User: The target is an excisionase family DNA binding protein from Ancylobacter: MPIVHSATKAQAEDLRKEVFTLRQLHHVFAIPPSSAYRYMAEGRLQSIKIGGRRLVRRADVETFLAVQAGEDRR

The starting binder is this nanobody: QVQLAESGGGLVQAGGSLRLSCAASGRTSSIVTMGWFRQAPGKERDFVAGIPWDGGDTYYADSVKGRFTITRDNYKNTLYLQMDSLKPEDTAVYYCKGVLRLGGGYRYENVWGQGTLVTVSS

A model of the two together, with the target as the first chain:
Amino acid sequence: MPIVHSATKAQAEDLRKEVFTLRQLHHVFAIPPSSAYRYMAEGRLQSIKIGGRRLVRRADVETFLAVQAGEDRR
Amino acid sequence: QVQLAESGGGLVQAGGSLRLSCAASGRTSSIVTMGWFRQAPGKERDFVAGIPWDGGDTYYADSVKGRFTITRDNYKNTLYLQMDSLKPEDTAVYYCKGVLRLGGGYRYENVWGQGTLVTVSS
Repeated sequence: MPIVHSATKAQAEDLRKEVFTLRQLHHVFAIPPSSAYRYMAEGRLQSIKIGGRRLVRRADVETFLAVQAGEDRR
Repeated sequence: QVQLAESGGGLVQAGGSLRLSCAASGRTSSIVTMGWFRQAPGKERDFVAGIPWDGGDTYYADSVKGRFTITRDNYKNTLYLQMDSLKPEDTAVYYCKGVLRLGGGYRYENVWGQGTLVTVSS
């Protein structure tokens, strides 16, 4: 069997691909940038700023979508 | 552990101006976004204007663009709403909202002020 890295802090850090640009938010979730900015200003969609770039974490967009759709199961 | 207090509401004639203030106190370093909402009698609370803590772009509801200006004073931890060219349709209770980042940056909480009444007479 090949050597398999155990789940490590390095693997946890690779989860950075769990963030989206506004373009990716539009492509993946069908949320246009103009709408995303409005939702962020309203405090409904949370974002972070890294190196001058506005990004949205997967957890934050999923929370937004669950509330919007009324599908919240906890 | 953040408290918001609005002030500056009152009665004004159509075409007039008012400036609302929202003073934030407590653990204000947790604030990541602030904004103004309003609720007219019998209606749901509507977004008016918002501003990100990091100094990004301000946003306005279409109904207030060009008439209202949101600003902040980070030294005083105070959010302002300058309301010009007021119309009777602007009559509402205005609420300040803050969004707090908690739990090492992974949880968010909304905090609201008590509201300040703005009445615009025709």

How does it sit on the target?

Expert: Every structure and binding effect here is inferred by computation rather than observed. Numbering runs sequentially along each chain, with no antibody scheme.

The binder's framework residues Phe37 and Phe47 rest against a target helix around Ala41 and Glu42. In CDR2, Tyr59 lies against target Ala41, while Asp54 leans on target Lys49 and forms a salt bridge with target Arg54. In CDR3, Lys97 hydrogen-bonds to the target's Glu42 backbone, Gly105 and Tyr108 hydrogen-bond to its Arg57, and Tyr108 also contacts its Gln46 and Asp60.

User: The first round is P52L, at a CDR2 proline that grazes target Arg54. Would it likely compromise the binder's hold?

Expert: Unlikely; the predicted hold tightens, making this the incumbent, or best design so far. Leu52 packs against target Met40 and Arg54, probably reaching nonpolar surface that proline cannot.

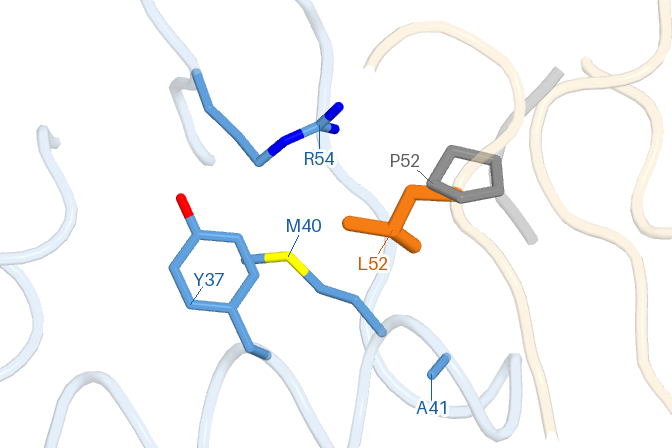
P52L near target Tyr37, Met40, Ala41 and Arg54, with the old side chain gray, the new one orange and target residues blue. The close-ups each come from a single predicted structure, whose polar contacts are dashed; only those that persist from model to model count as bonds in the text.

User: How does L52M, replacing that leucine against target Met40 and Arg54, stack up against the incumbent?

Expert: Behind it in predicted binding, so leucine stays. Methionine keeps those neighbors and adds target Tyr37, but its flexible chain may fit less snugly.

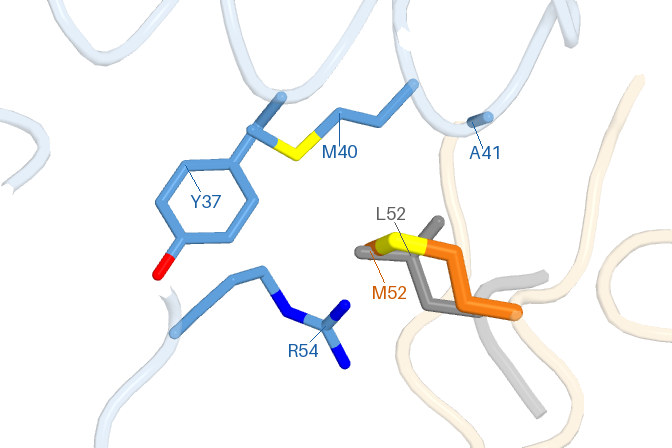
L52M beside target Tyr37, Met40, Ala41 and Arg54.

User: Lys97 bonds to the target's Glu42 backbone. How would you rate K97P for affinity?

Expert: Strongly negative in the prediction, with no reliable pose. Proline cannot donate that hydrogen bond and may also distort the base of CDR3.

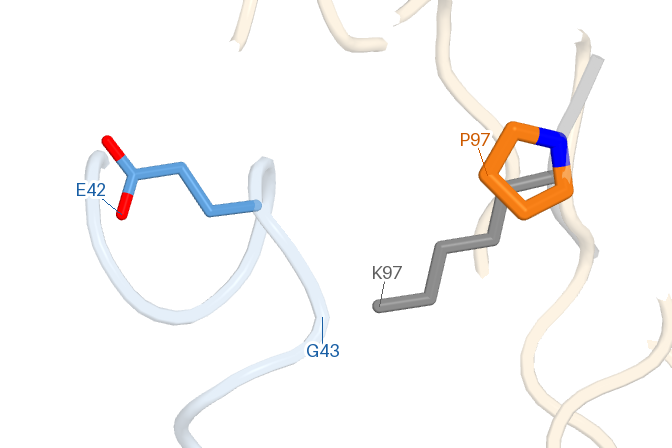
K97P laid onto the earlier pose, near target Glu42 and Gly43.

User: Tyr106 in CDR3 only brushes target Arg57. What's the binding outcome of Y106L?

Expert: No meaningful shift is predicted, and the incumbent stands. Leucine makes no lasting contact, suggesting that the ring contributes little here.

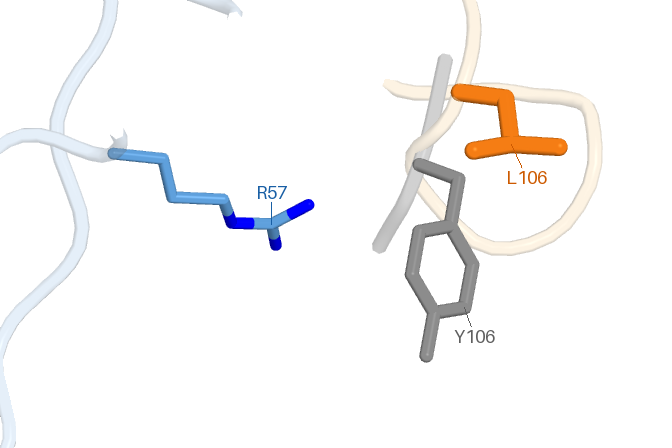
Y106L beside target Arg57.

User: Tyr59 rests on target Arg38 and Ala41. Would Y59W weaken the hold?

Expert: Yes, severely, according to the prediction. No trustworthy pose emerges, perhaps because tryptophan is too bulky to lie against this helix.

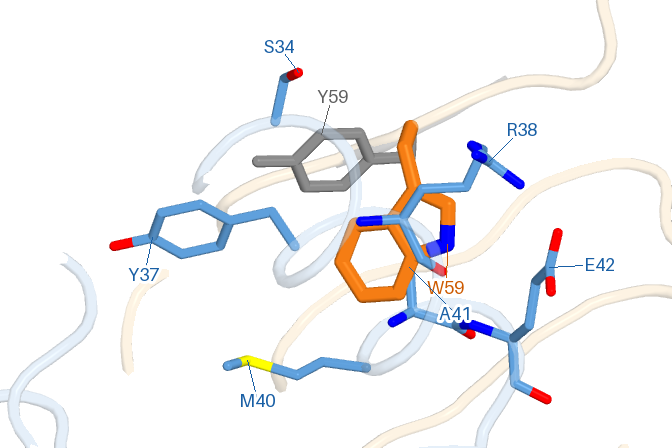
Y59W laid onto the earlier pose, near target Tyr37, Arg38 and Ala41.

User: Val32 in CDR1 skims target Gln46. How does V32H compare with the incumbent?

Expert: It trails in predicted binding. Histidine gains a hydrogen bond to the target's Ser47 backbone, so the contacts alone don't explain the loss.

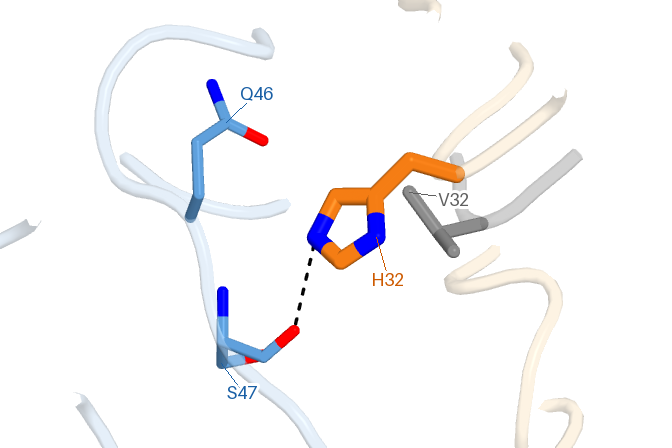
V32H beside target Gln46 and Ser47.

User: Asp57 in CDR2 is in faint contact with target Tyr37. Is D57E positive, negative or null for affinity?

Expert: Positive, the prediction says, and it joins Leu52 in the incumbent. Glu57 packs against target Tyr37 and forms a salt bridge with target Arg54. The extra methylene probably brings the same negative charge within reach of that basic patch.

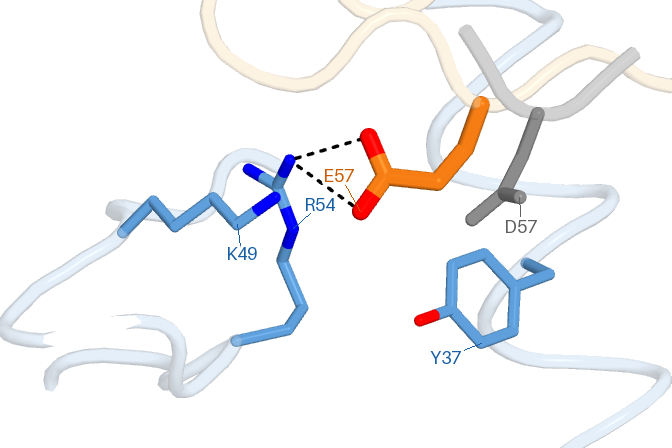
D57E beside target Tyr37, Lys49 and Arg54.

User: What comes of Y59I, replacing the tyrosine on target Arg38 and Ala41?

Expert: A predicted improvement, so Ile59 is carried forward too. It keeps those contacts and adds target Tyr37. A compact, branched hydrophobe seems to fit this helix better than either aromatic residue.

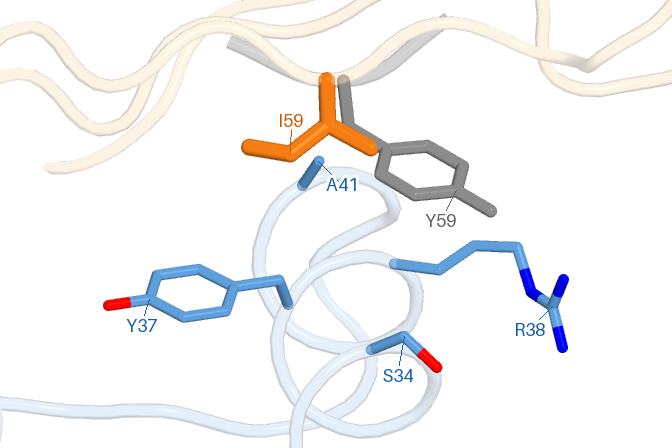
Y59I beside target Ser34, Tyr37, Arg38 and Ala41.

User: Ser29 in CDR1 has no consistent target contact. Would S29F compromise the hold?

Expert: Unlikely; the predicted hold stays about the same, and the incumbent is unchanged. Phenylalanine finds no partner either, apparently being too far from the target.

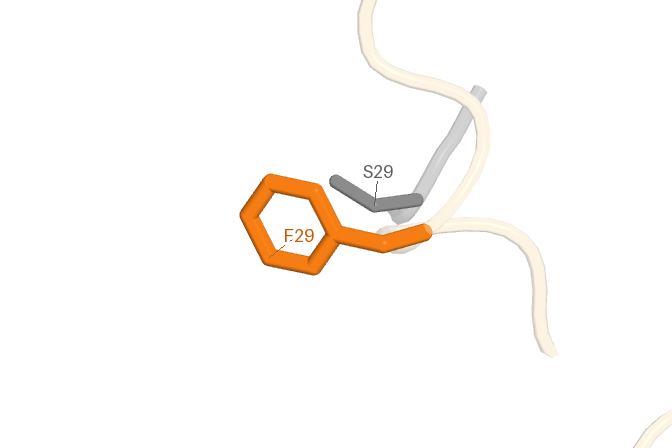
S29F, with no target residue close enough to draw.

User: Leu52 now nestles against target Tyr37, Met40 and Arg54. How does L52F stack up?

Expert: Far behind in predicted binding, without a dependable pose. A rigid ring probably overcrowds the space that leucine fills.

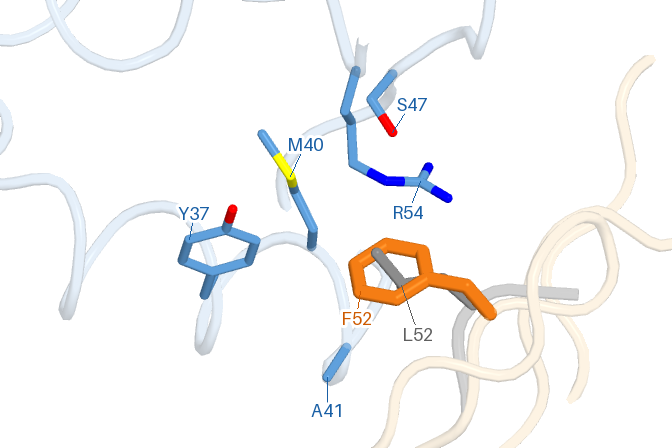
L52F near target Tyr37, Met40, Ala41, Ser47 and Arg54.

User: Arg101 in CDR3 hydrogen-bonds to the target's Ser47 backbone and lies near the like charge of its Arg57. How does R101Q rate?

Expert: Strongly negative for predicted affinity, and the pose becomes uncertain. Glutamine removes the charge repulsion but may be too short to preserve the backbone bond.

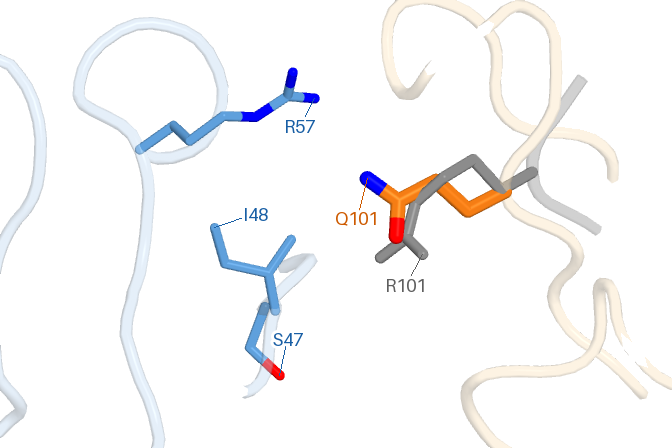
R101Q near target Ser47, Ile48 and Arg57.

User: Glu57 lies against target Tyr37 and now forms salt bridges with target Lys49 and Arg54. What's the outcome of E57M?

Expert: A large reduction in predicted binding. The binder adopts another pose, in which Met57 has no stable contact. Methionine offers length without charge, so together with the aspartate comparison this suggests that the site needs both.

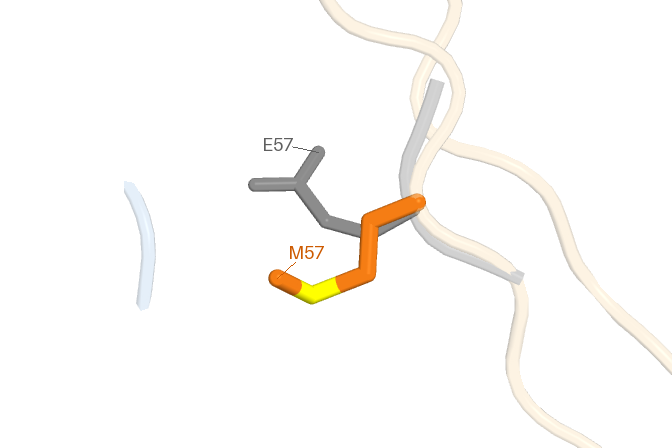
E57M, with the old binder laid onto the new pose and no target residue close enough to draw.

User: Would L52N, replacing the leucine against target Tyr37, Met40 and Arg54, loosen the hold?

Expert: Yes, the predicted hold is far weaker, with no convincing pose. Asparagine is near leucine's size, but its polar amide probably suits this greasy spot poorly. Across the variants, both shape and hydrophobicity seem to matter.

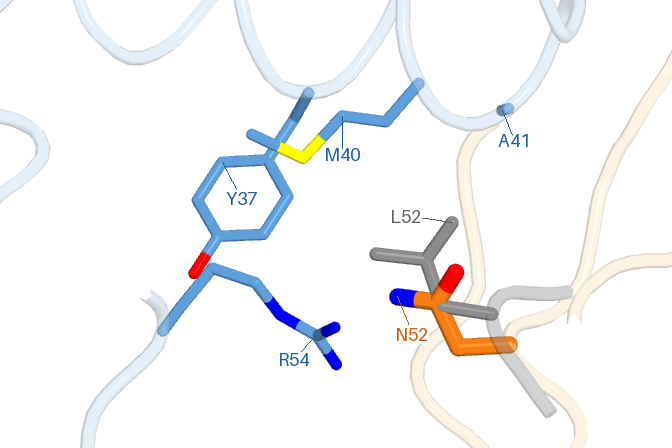
L52N laid onto the earlier pose, near target Tyr37, Met40, Ala41 and Arg54.

User: Gly55 in CDR2 lightly touches target Lys49 and Arg54. Where does G55K stand against the incumbent?

Expert: Far behind in predicted binding. The pose changes, leaving Lys55 without a steady partner. Added positive charge probably repels that basic patch, and the loop may also need glycine's flexibility.

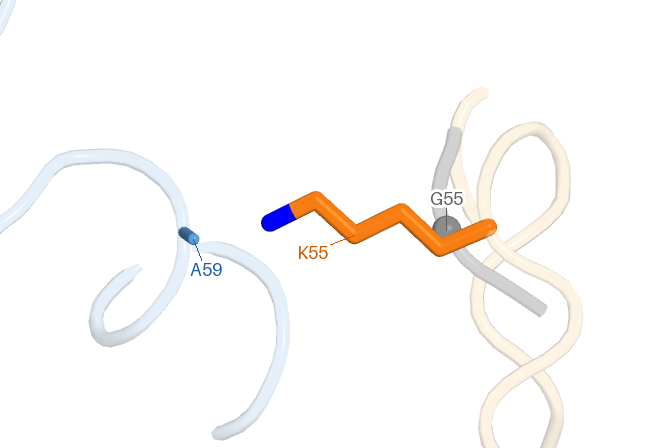
G55K near target Ala59, with the old binder laid onto the new pose.

User: Tyr108 contacts target Gln46 and Asp60 and hydrogen-bonds to target Arg57. How would you rate Y108F?

Expert: Strongly negative for computed affinity. Phenylalanine retains only the Gln46 contact. Since the mutation removes just the hydroxyl, that group appears to secure the side chain against the target's Arg57 and Asp60.

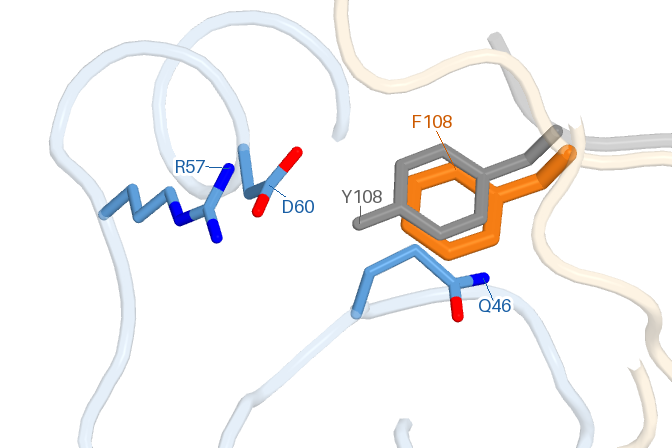
Y108F beside target Gln46, Arg57 and Asp60.

User: What does R101Y do to binding, replacing the arginine bonded to the target's Ser47 backbone?

Expert: A large reduction is predicted. Tyr101 loses that bond and merely grazes target Arg57. Binder Tyr106 picks up contacts with target Arg57 and Ala59, which apparently cannot compensate.

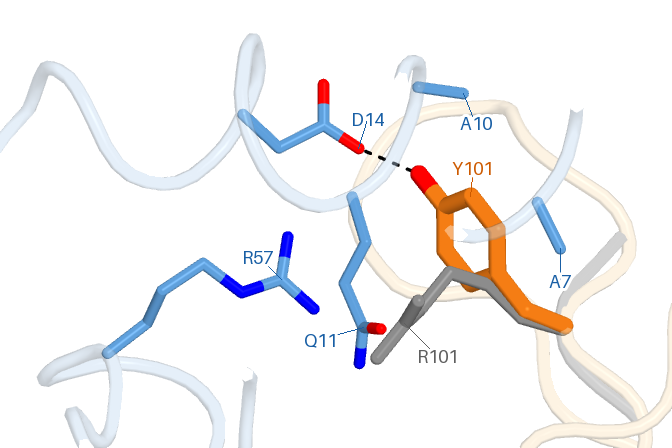
R101Y near target Ala7, Ala10, Gln11, Asp14 and Arg57, with the old binder laid onto the new pose.

User: Would Y108T, at the tyrosine touching target Gln46, Arg57 and Asp60, compromise the hold?

Expert: Yes, heavily, in the prediction. Threonine reaches only target Gln46. Binder Arg101 and Gly105 also lose their hydrogen bonds, although Val99 now meets target Gly43 and Tyr106 meets target Arg57. A hydroxyl apparently needs tyrosine's reach here, and the ring may help brace CDR3.

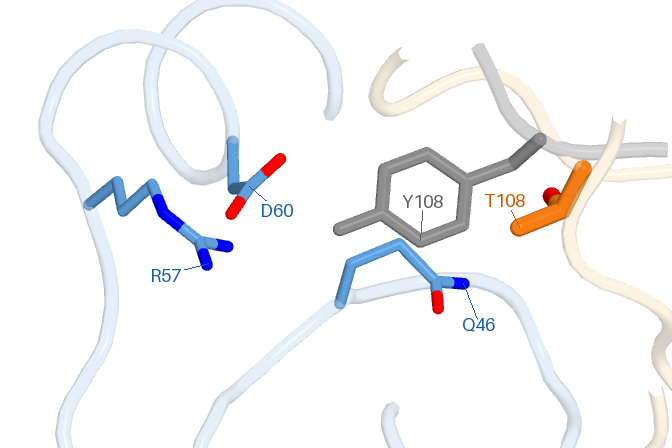
Y108T beside target Gln46, Arg57 and Asp60.

User: How does R101W compare with the incumbent, whose arginine bonds to the target's Ser47 backbone?

Expert: Behind it in predicted binding, though by less than glutamine or tyrosine. Trp101 has no persistent contact, while binder Tyr106 settles against target Arg57, Ala59 and Asp60, perhaps softening the loss. None of these replacements shows arginine's backbone bond, which seems worth the nearby like charge.

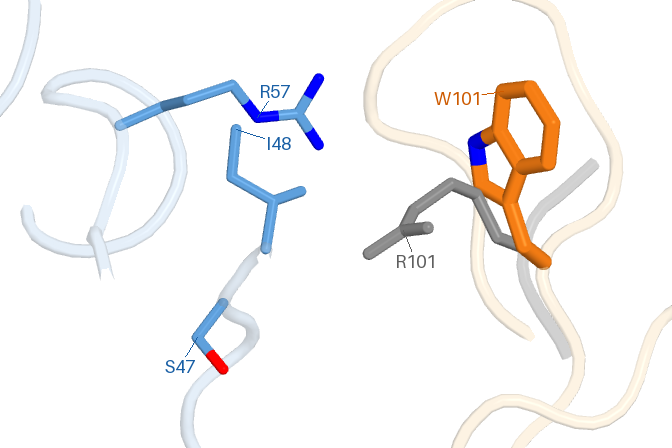
R101W near target Ser47, Ile48 and Arg57.

User: Thr33 in CDR1 sits against target Ala41. Is T33I positive, negative or null?

Expert: Strongly negative for predicted affinity, with no credible pose. Isoleucine may crowd the helix, or the hydroxyl may help shape the binder; the contacts don't settle which.

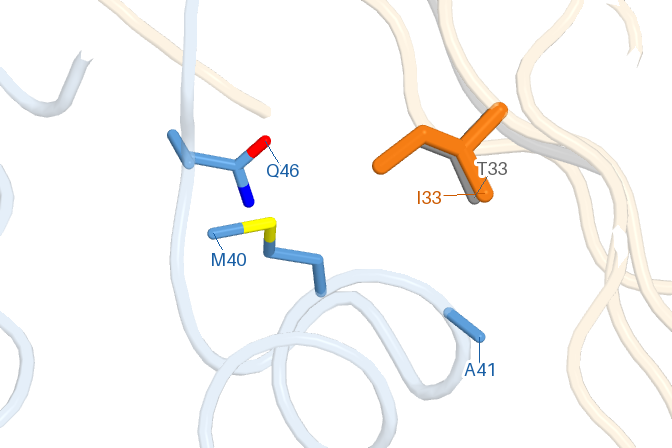
T33I laid onto the earlier pose, near target Met40, Ala41 and Gln46.

User: Which design is best overall?

Expert: The incumbent carrying P52L, D57E and Y59I, all in CDR2. Its predicted binding is far better than the starting design's, with moderate confidence in the modelled interface.

Its sequence is: QVQLAESGGGLVQAGGSLRLSCAASGRTSSIVTMGWFRQAPGKERDFVAGILWDGGETIYADSVKGRFTITRDNYKNTLYLQMDSLKPEDTAVYYCKGVLRLGGGYRYENVWGQGTLVTVSS

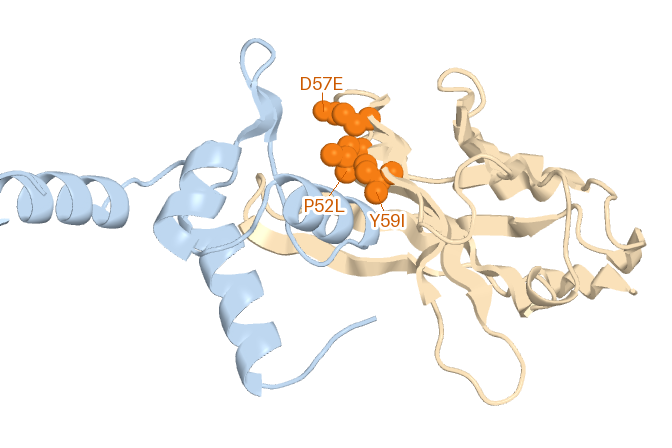
The final complex, with the target pale blue, the binder pale orange and side chains that differ from the start as orange spheres.

User: What does this target want from a binder?

Expert: The predictions favor medium-sized, branched hydrophobes against the target helix bearing Tyr37, Met40 and Ala41: leucine at binder position 52 and isoleucine at 59, with the small Thr33 retained. Framework Phe37 and Phe47 also cover this helix, though neither is tested.

The target's Lys49 and Arg54 favor negative charge with enough reach, supplied by binder Glu57 alongside the untested Asp54. In CDR3, the predictions favor keeping the hydrogen bonds from Lys97 and Arg101 to the target backbone, and from Tyr108 and the Gly105 backbone to target Arg57.

They disfavor extra bulk at binder positions 33, 52 and 59, a polar amide or methionine at 52, histidine at 32, lysine at 55, loss of the charge at 57, and shortening Tyr108 or removing its hydroxyl. Positions 29 and 106 tolerate the mutations tried, without predicted gain.